# Nanobody substitutions at a helix-and-strand surface of RelE/StbE

The surface covered by the nanobody lay across two helices and a neighbouring strand region of the mRNA interferase RelE/StbE from Dyadobacter. It offered both nonpolar side chains and backbone groups free to hydrogen-bond. None of the binders was made or assayed, and all structures and outcomes were computed.

Target sequence: MKYKVSYAKRALKELSKLPSKAVGQMVKKINSLAENPYQAGVRKLTDTDEIYRARVGNYRILYEINDGELHVIIVAIGDRKDVYSR

Starting nanobody: QWQLVESGGGLVQAGGSLRLSCTASGFTSRIDIMGWYRQTAGNEREWVAFIFSDGQTKYADSVKGRFTISRDNAKNTVYLQMNSLKPEDTAVYYCAALVNLGSRTQHWGQGTPVTVSS

Computed backbone of the complex, before any changes:
């Protein structure tokens, strides 16, 4: 693991609301990002800050890179479109 | 500075049981999420179970029904009761605490090896 991981308070609360399968997918992705936070498929969200977004199934993860740390800001934002039952 | 110390690993026959424990020390506040991961040689660390501060638990599909996570908030200790063990449960088990501390640093324990023989 190349980056140490920390979590915003909001991200910890969001993990508690996910079903177990989504928790597993999310933490697997976070561990993968800690090895390489610049991997294919991530999107840098600002020009001036090291803030990134990655996708995990139907969820998104927002994270920041700072001095060898990966700070998870948000873990369970779904699609920006309205989400409703299918 | 806080740290996590795992114990309870060892050798056991398939079908047997083990109880792992992990104590967090150096914390001045409540830990939001405690849990367990495991790792075999040459593979990435795999999530096993979480217990949340409200007592809610979540498990990986591979261990659901066989493993039970619990915590003692007074001792900042989390337990993993592992029943009906299988050879594929063989791994180094790592305790984790997911916290929002001023340090902004996530810490892992050093791991406790579990070997399940057939």

Initially, the binder's CDR1 loop met target L12 and L15, while CDR2 and nearby framework residues covered the stretch from target L15 to V27. In CDR3, binder L98 rested on target Y7. Numbering runs sequentially along each chain and follows no antibody scheme. Each mutant was built from and compared with the template, the best design up to that point.

## 1. V99->I and R104->K

The V99->I and R104->K substitutions compromised predicted affinity. In CDR3, V99 had grazed target Y7 and L12, whereas I99 held no steady contact, and neither arginine nor lysine at 104 engaged the target. These small changes did not explain the loss.

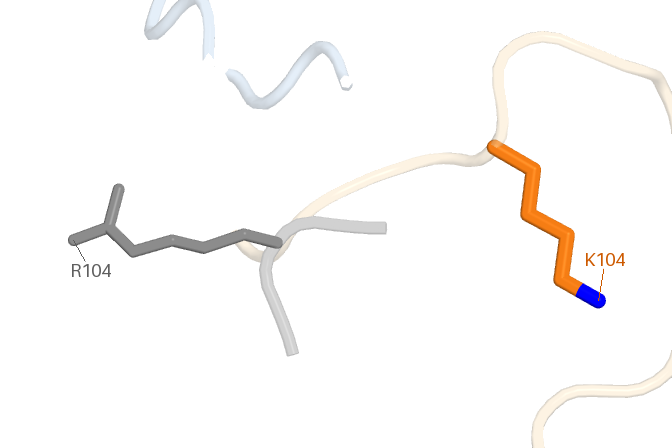
R104->K, with the old binder overlaid on the new pose, the old side chain gray and the new orange; target residues, blue in close-ups, are too distant to appear. In every panel, a dashed line is a polar contact in that particular model; the description keeps to bonds found in a majority of the models.

## 2. T105->Y and Q106->P

Introduced into the template, T105->Y and Q106->P produced no net change in modelled binding. Glancing contacts with target V5 and S6 gave way to Y105 packing against target K2, and binder H107 gained a hydrogen bond to the target V5 backbone. The changes may have offset one another, and the template was retained.

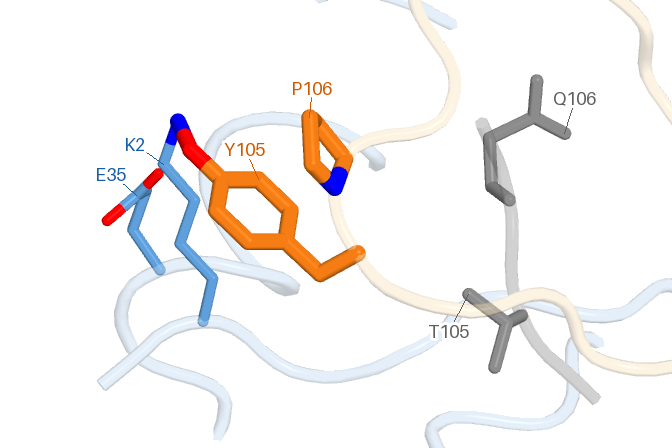
T105->Y and Q106->P near target K2 and E35, with the old binder overlaid on the new pose.

## 3. I33->V and Q56->H

In predicted binding, I33->V with Q56->H made the binder inferior to the template. I33 in CDR1 had rested against target L12 and L15, but the shorter valine only brushed L12. In CDR2, H56 kept the hydrogen bond to the target S16 backbone and packed against that residue as binder K58 ceased to. Reduced nonpolar contact at 33 was a plausible cause.

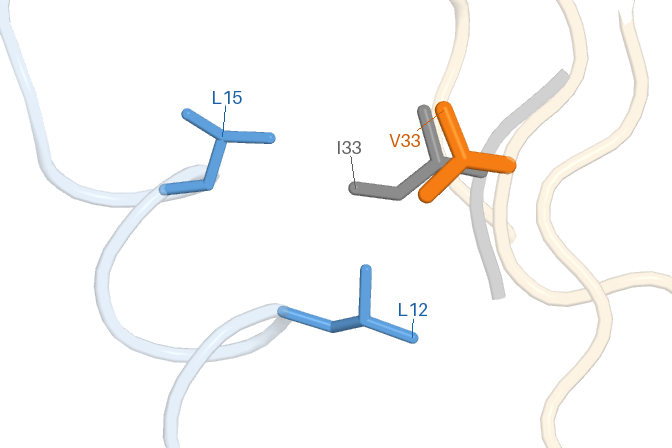
I33->V beside target L12 and L15.

## 4. F50->L and Y59->L

The F50->L and Y59->L substitutions severely compromised computed affinity. The F50 ring in CDR2 had covered V23 and V27 on a target helix, which leucine scarcely reached. L59 preserved the backbone hydrogen bond to target S20, so lost packing at 50 seemed the likelier cause.

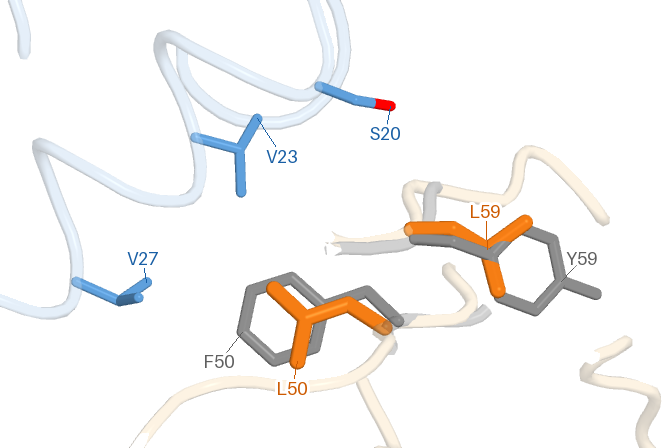
F50->L and Y59->L with target S20, V23 and V27.

## 5. T105->L and Q106->I

Placed in the template, T105->L and Q106->I produced a large loss in predicted binding. The original CDR3 residues had skimmed the target strand at V5 and S6. The mutant could not be positioned reliably, leaving no contacts to interpret.

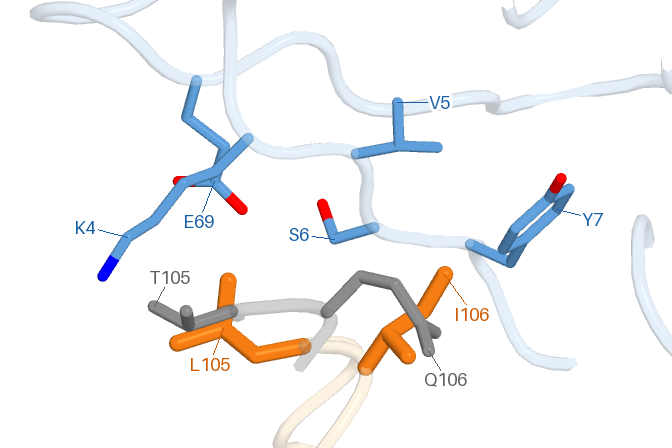
T105->L and Q106->I with target K4, V5, S6, Y7 and E69.

## 6. F52->W and Y59->F

In modelled binding, F52->W with Y59->F left the binder on par with the template, and neither was adopted. W52 kept the packing against target L15 and S16 and added a hydrogen bond to the target L12 backbone, although binder I33 lost its hold on target L15. F59 still bonded to target S20 through its backbone, which requires no side-chain hydroxyl.

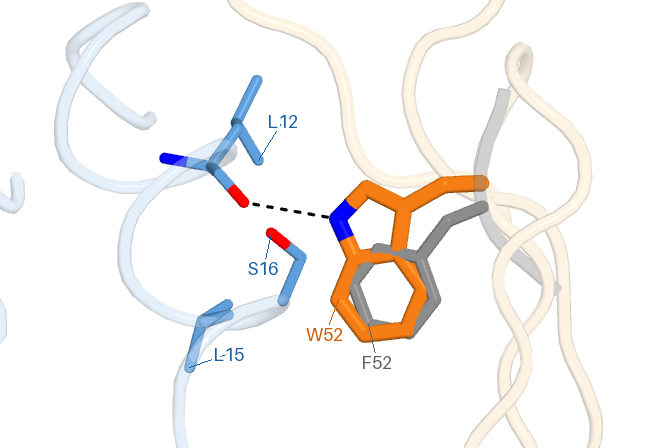
F52->W beside target L12, L15 and S16.

## 7. S103->I and R104->Y

The S103->I and R104->Y substitutions boosted predicted affinity, and this mutant became the template. Neither CDR3 position had held a steady contact before. I103 now lay against target S6 and I73, while Y104 packed against target Y7, K9 and L12 and formed a backbone-to-backbone hydrogen bond with Y7. Binder T105 also engaged target K4 and S6, and the binder R45 backbone bonded to target N31, although some packing on target L15 and S20 was lost. Replacing polar side chains with largely nonpolar ones probably helped seat the loop along the target strand.

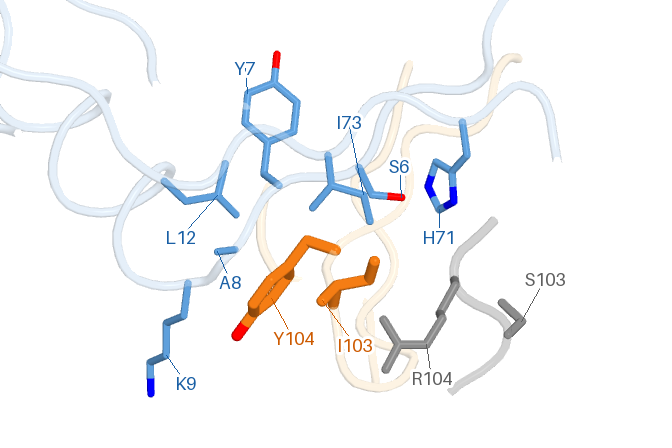
S103->I and R104->Y with target S6, Y7, K9, L12 and I73, the old binder overlaid on the new pose.

## 8. I103->D and Y104->P

Introduced into the new template, I103->D and Y104->P produced a loss in computed binding. D103 made no lasting contact, and P104 only grazed target K4, V5 and S6, without the bond to target Y7. Binder T105 also lost its contacts. A carboxylate probably suited nonpolar target I73 poorly, and proline lacked the reach of tyrosine.

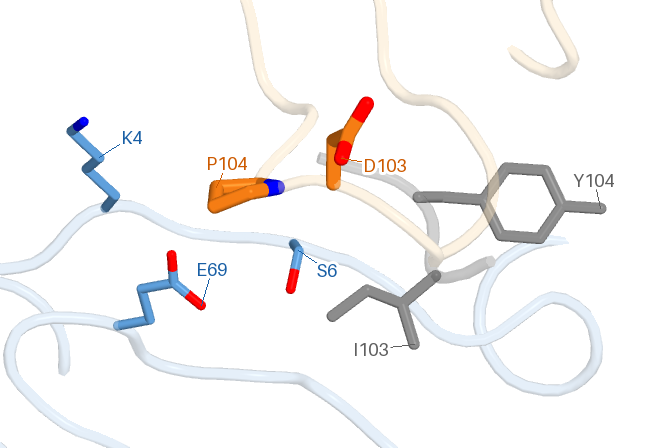
I103->D and Y104->P with target K4, S6 and E69, the old binder overlaid on the new pose.

## 9. Q56->S and K58->I

In predicted binding, Q56->S with K58->I made the binder far inferior to the template. K58 had hydrogen-bonded to the backbone of target S16 and L18. Isoleucine kept the packing against target V23 but had no amino group to donate those bonds. Because Q56 had only brushed target S16, losing the lysine probably mattered more.

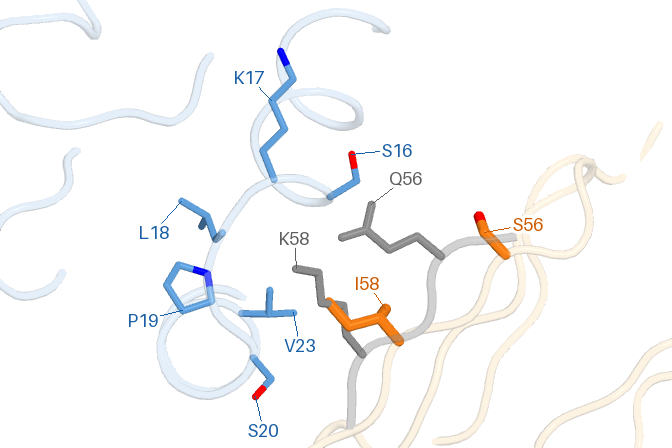
Q56->S and K58->I with target S16, L18, S20 and V23.

## 10. K58->W and Y59->P

The K58->W and Y59->P substitutions sharply reduced predicted affinity, and no trustworthy pose emerged. Bulky tryptophan may have been unable to replace the lysine's bonds to target S16 and L18, and proline may have disturbed the backbone that had bonded to target S20.

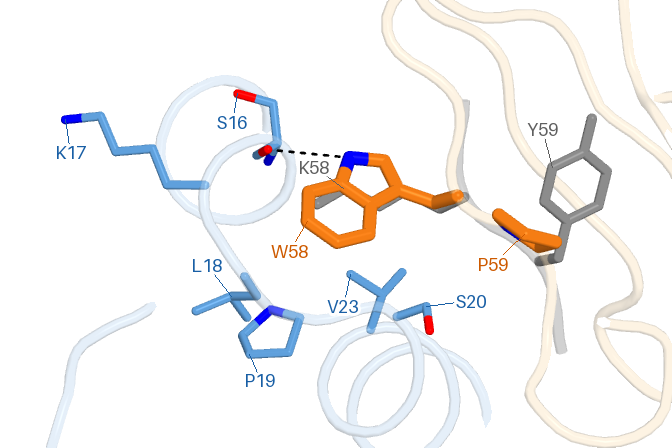
K58->W and Y59->P with target S16, L18, S20 and V23.

## 11. K58->G and Y59->V

Placed in the template, K58->G and Y59->V produced a large loss in modelled binding. The hydrogen bonds to target S16, L18 and S20 disappeared, as did the lysine's packing against target V23, and both new residues merely skimmed target S20. Every replacement of K58 had thus fared badly, though always alongside another substitution.

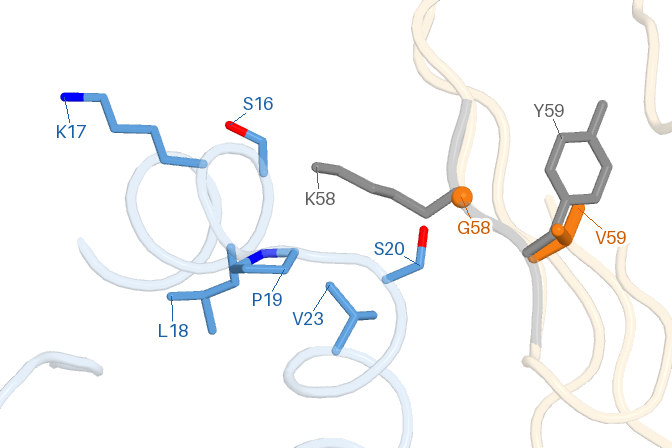
K58->G and Y59->V with target S16, L18, S20 and V23.

## 12. I33->L and L98->P

In computed binding, I33->L with L98->P made the binder superior to the template, and both were carried forward. P98 packed against target Y7 and L12 as leucine had. L33 touched target L12 and L15 only lightly, where isoleucine had packed against L12. The contacts did not account for the gain.

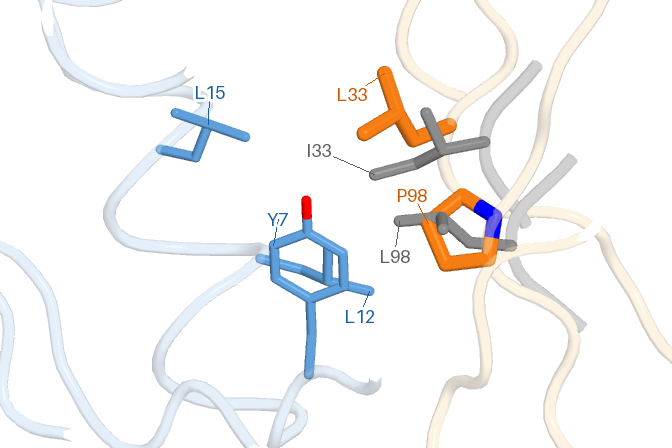
I33->L and L98->P with target Y7, L12 and L15.

## 13. F52->L and T105->H

The F52->L and T105->H substitutions greatly compromised predicted affinity. L52 still met target S16 but no longer packed against target L15. H105 leaned on target S6 and hydrogen-bonded to target E69, giving up threonine's bond to S6. Either the missing ring at 52 or the altered bonding at 105 could have been responsible.

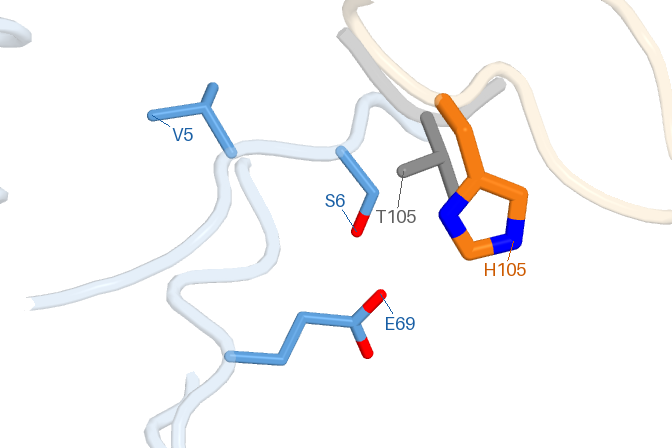
T105->H beside target V5, S6 and E69.

## 14. S29->G and P98->L

Introduced together, S29->G and P98->L produced a gain in predicted binding, and the mutant became the template. The restored L98 covered target Y7 and L12 as proline had, and position 29 made no steady contact in either form. Binder L33 and F52 gained packing against target L12, as did binder W47 against target S20. Glycine may have let CDR1 settle differently, but its effect was not isolated.

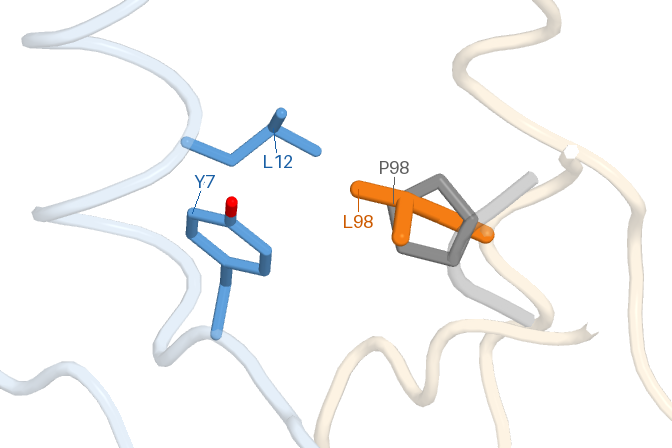
P98->L beside target Y7 and L12.

## 15. F50->Y and Q56->N

In modelled binding, F50->Y with Q56->N left the binder inferior to the template. Y50 still covered target V23 and V27, and N56 gained a bond to the target S16 backbone, while binder W47 lost its packing against target S20. The contacts gave no clear cause, though a hydroxyl beside the two valines may have been costly to bury.

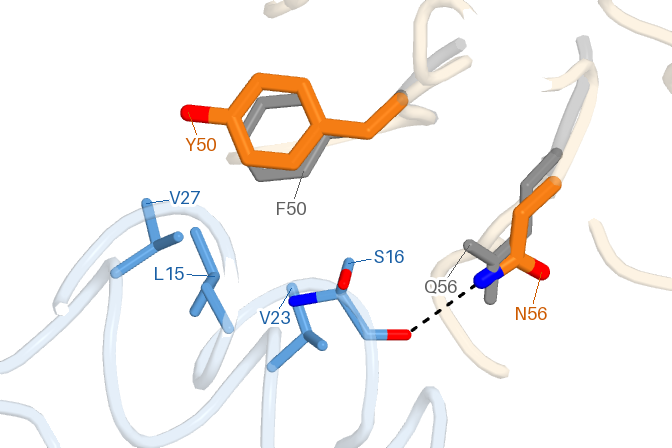
F50->Y and Q56->N with target L15, S16, V23 and V27.

## 16. Y104->P and T105->V

The Y104->P and T105->V substitutions severely weakened computed affinity. P104 kept a backbone bond with target Y7 but lost the packing against target Y7, K9 and L12. Valine, lacking threonine's hydroxyl, made no bond to target S6, and binder I103 released target S6 and I73. The backbone bond alone was apparently insufficient to seat the loop.

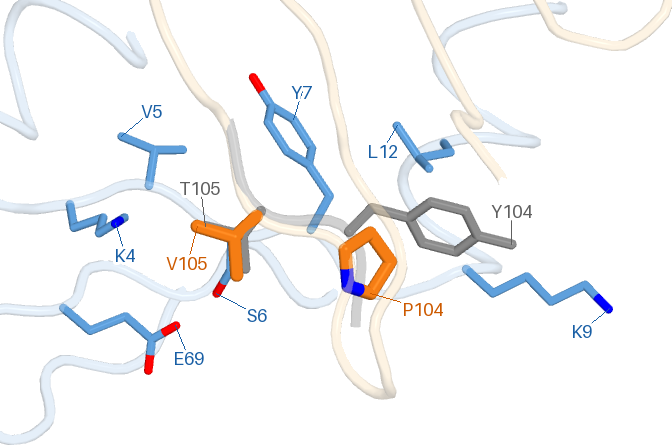
Y104->P and T105->V with target K4, S6, Y7, K9 and L12.

## 17. I103->S and Y104->L

Placed in the template, I103->S and Y104->L produced a loss in predicted binding. L104 reproduced the tyrosine's contacts, but the small, polar S103 no longer packed against target S6 and I73, and binder T105 lost its bond to target S6. This suggested that nonpolar bulk at 103 contributed in its own right.

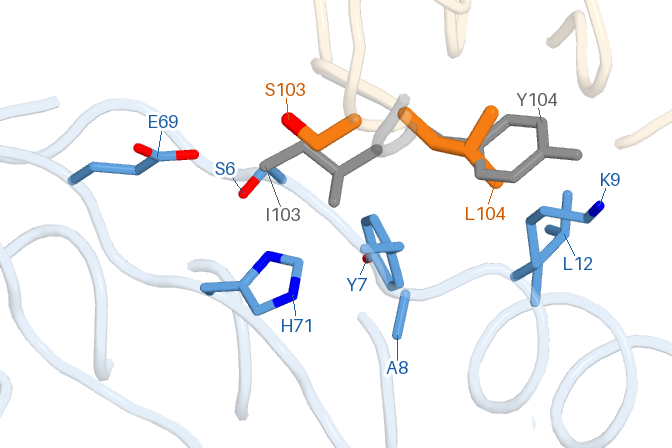
I103->S and Y104->L with target S6, Y7, K9, L12 and H71.

## 18. D32->E and L98->Y

In computed binding, D32->E with L98->Y made the binder inferior to the template. E32 stayed against target L12, whereas Y98 kept only its packing against target Y7, and binder F52 also withdrew from target L12. The larger ring may have disrupted the close fit around that leucine.

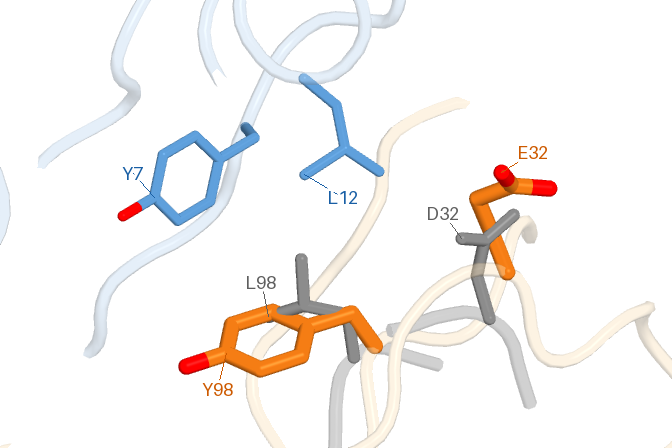
D32->E and L98->Y with target Y7 and L12.

## The best design and what the target favored

The best design was mutant 14, which differed from the start by S29->G, I33->L, S103->I and R104->Y. It was predicted to bind far better than the starting nanobody, with a confidently modelled interface.

Final sequence: QWQLVESGGGLVQAGGSLRLSCTASGFTGRIDLMGWYRQTAGNEREWVAFIFSDGQTKYADSVKGRFTISRDNAKNTVYLQMNSLKPEDTAVYYCAALVNLGIYTQHWGQGTPVTVSS

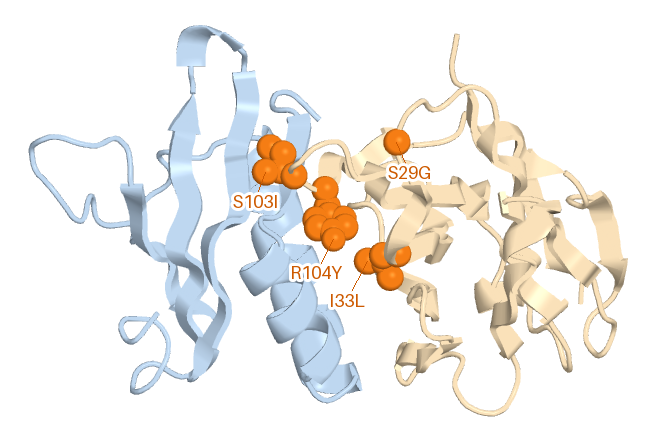
The whole final complex, with the target pale blue, the binder pale orange and side chains that differ from the start as orange spheres.

Because substitutions came in pairs, preferences at single positions remained inferences. Along the target strands, the predictions favored a CDR3 with nonpolar I103 against target I73, a large side chain at 104 spanning target Y7, K9 and L12, and T105 bonding to target S6. Leucines at binder 33 and 98 completed the packing around target L12.

On the helices, the predictions favored binder F50 over target V23 and V27, flanked by framework Y37 and W47, and an aromatic ring at binder 52. Binder K58 bonded to the target backbone at S16 and L18, and the backbone of binder 59 to target S20. The changes to avoid, by the same predictions, were replacing K58, shrinking F50 or F52 to leucine, and placing tyrosine at 98, a small polar or acidic residue at 103, or proline at 104.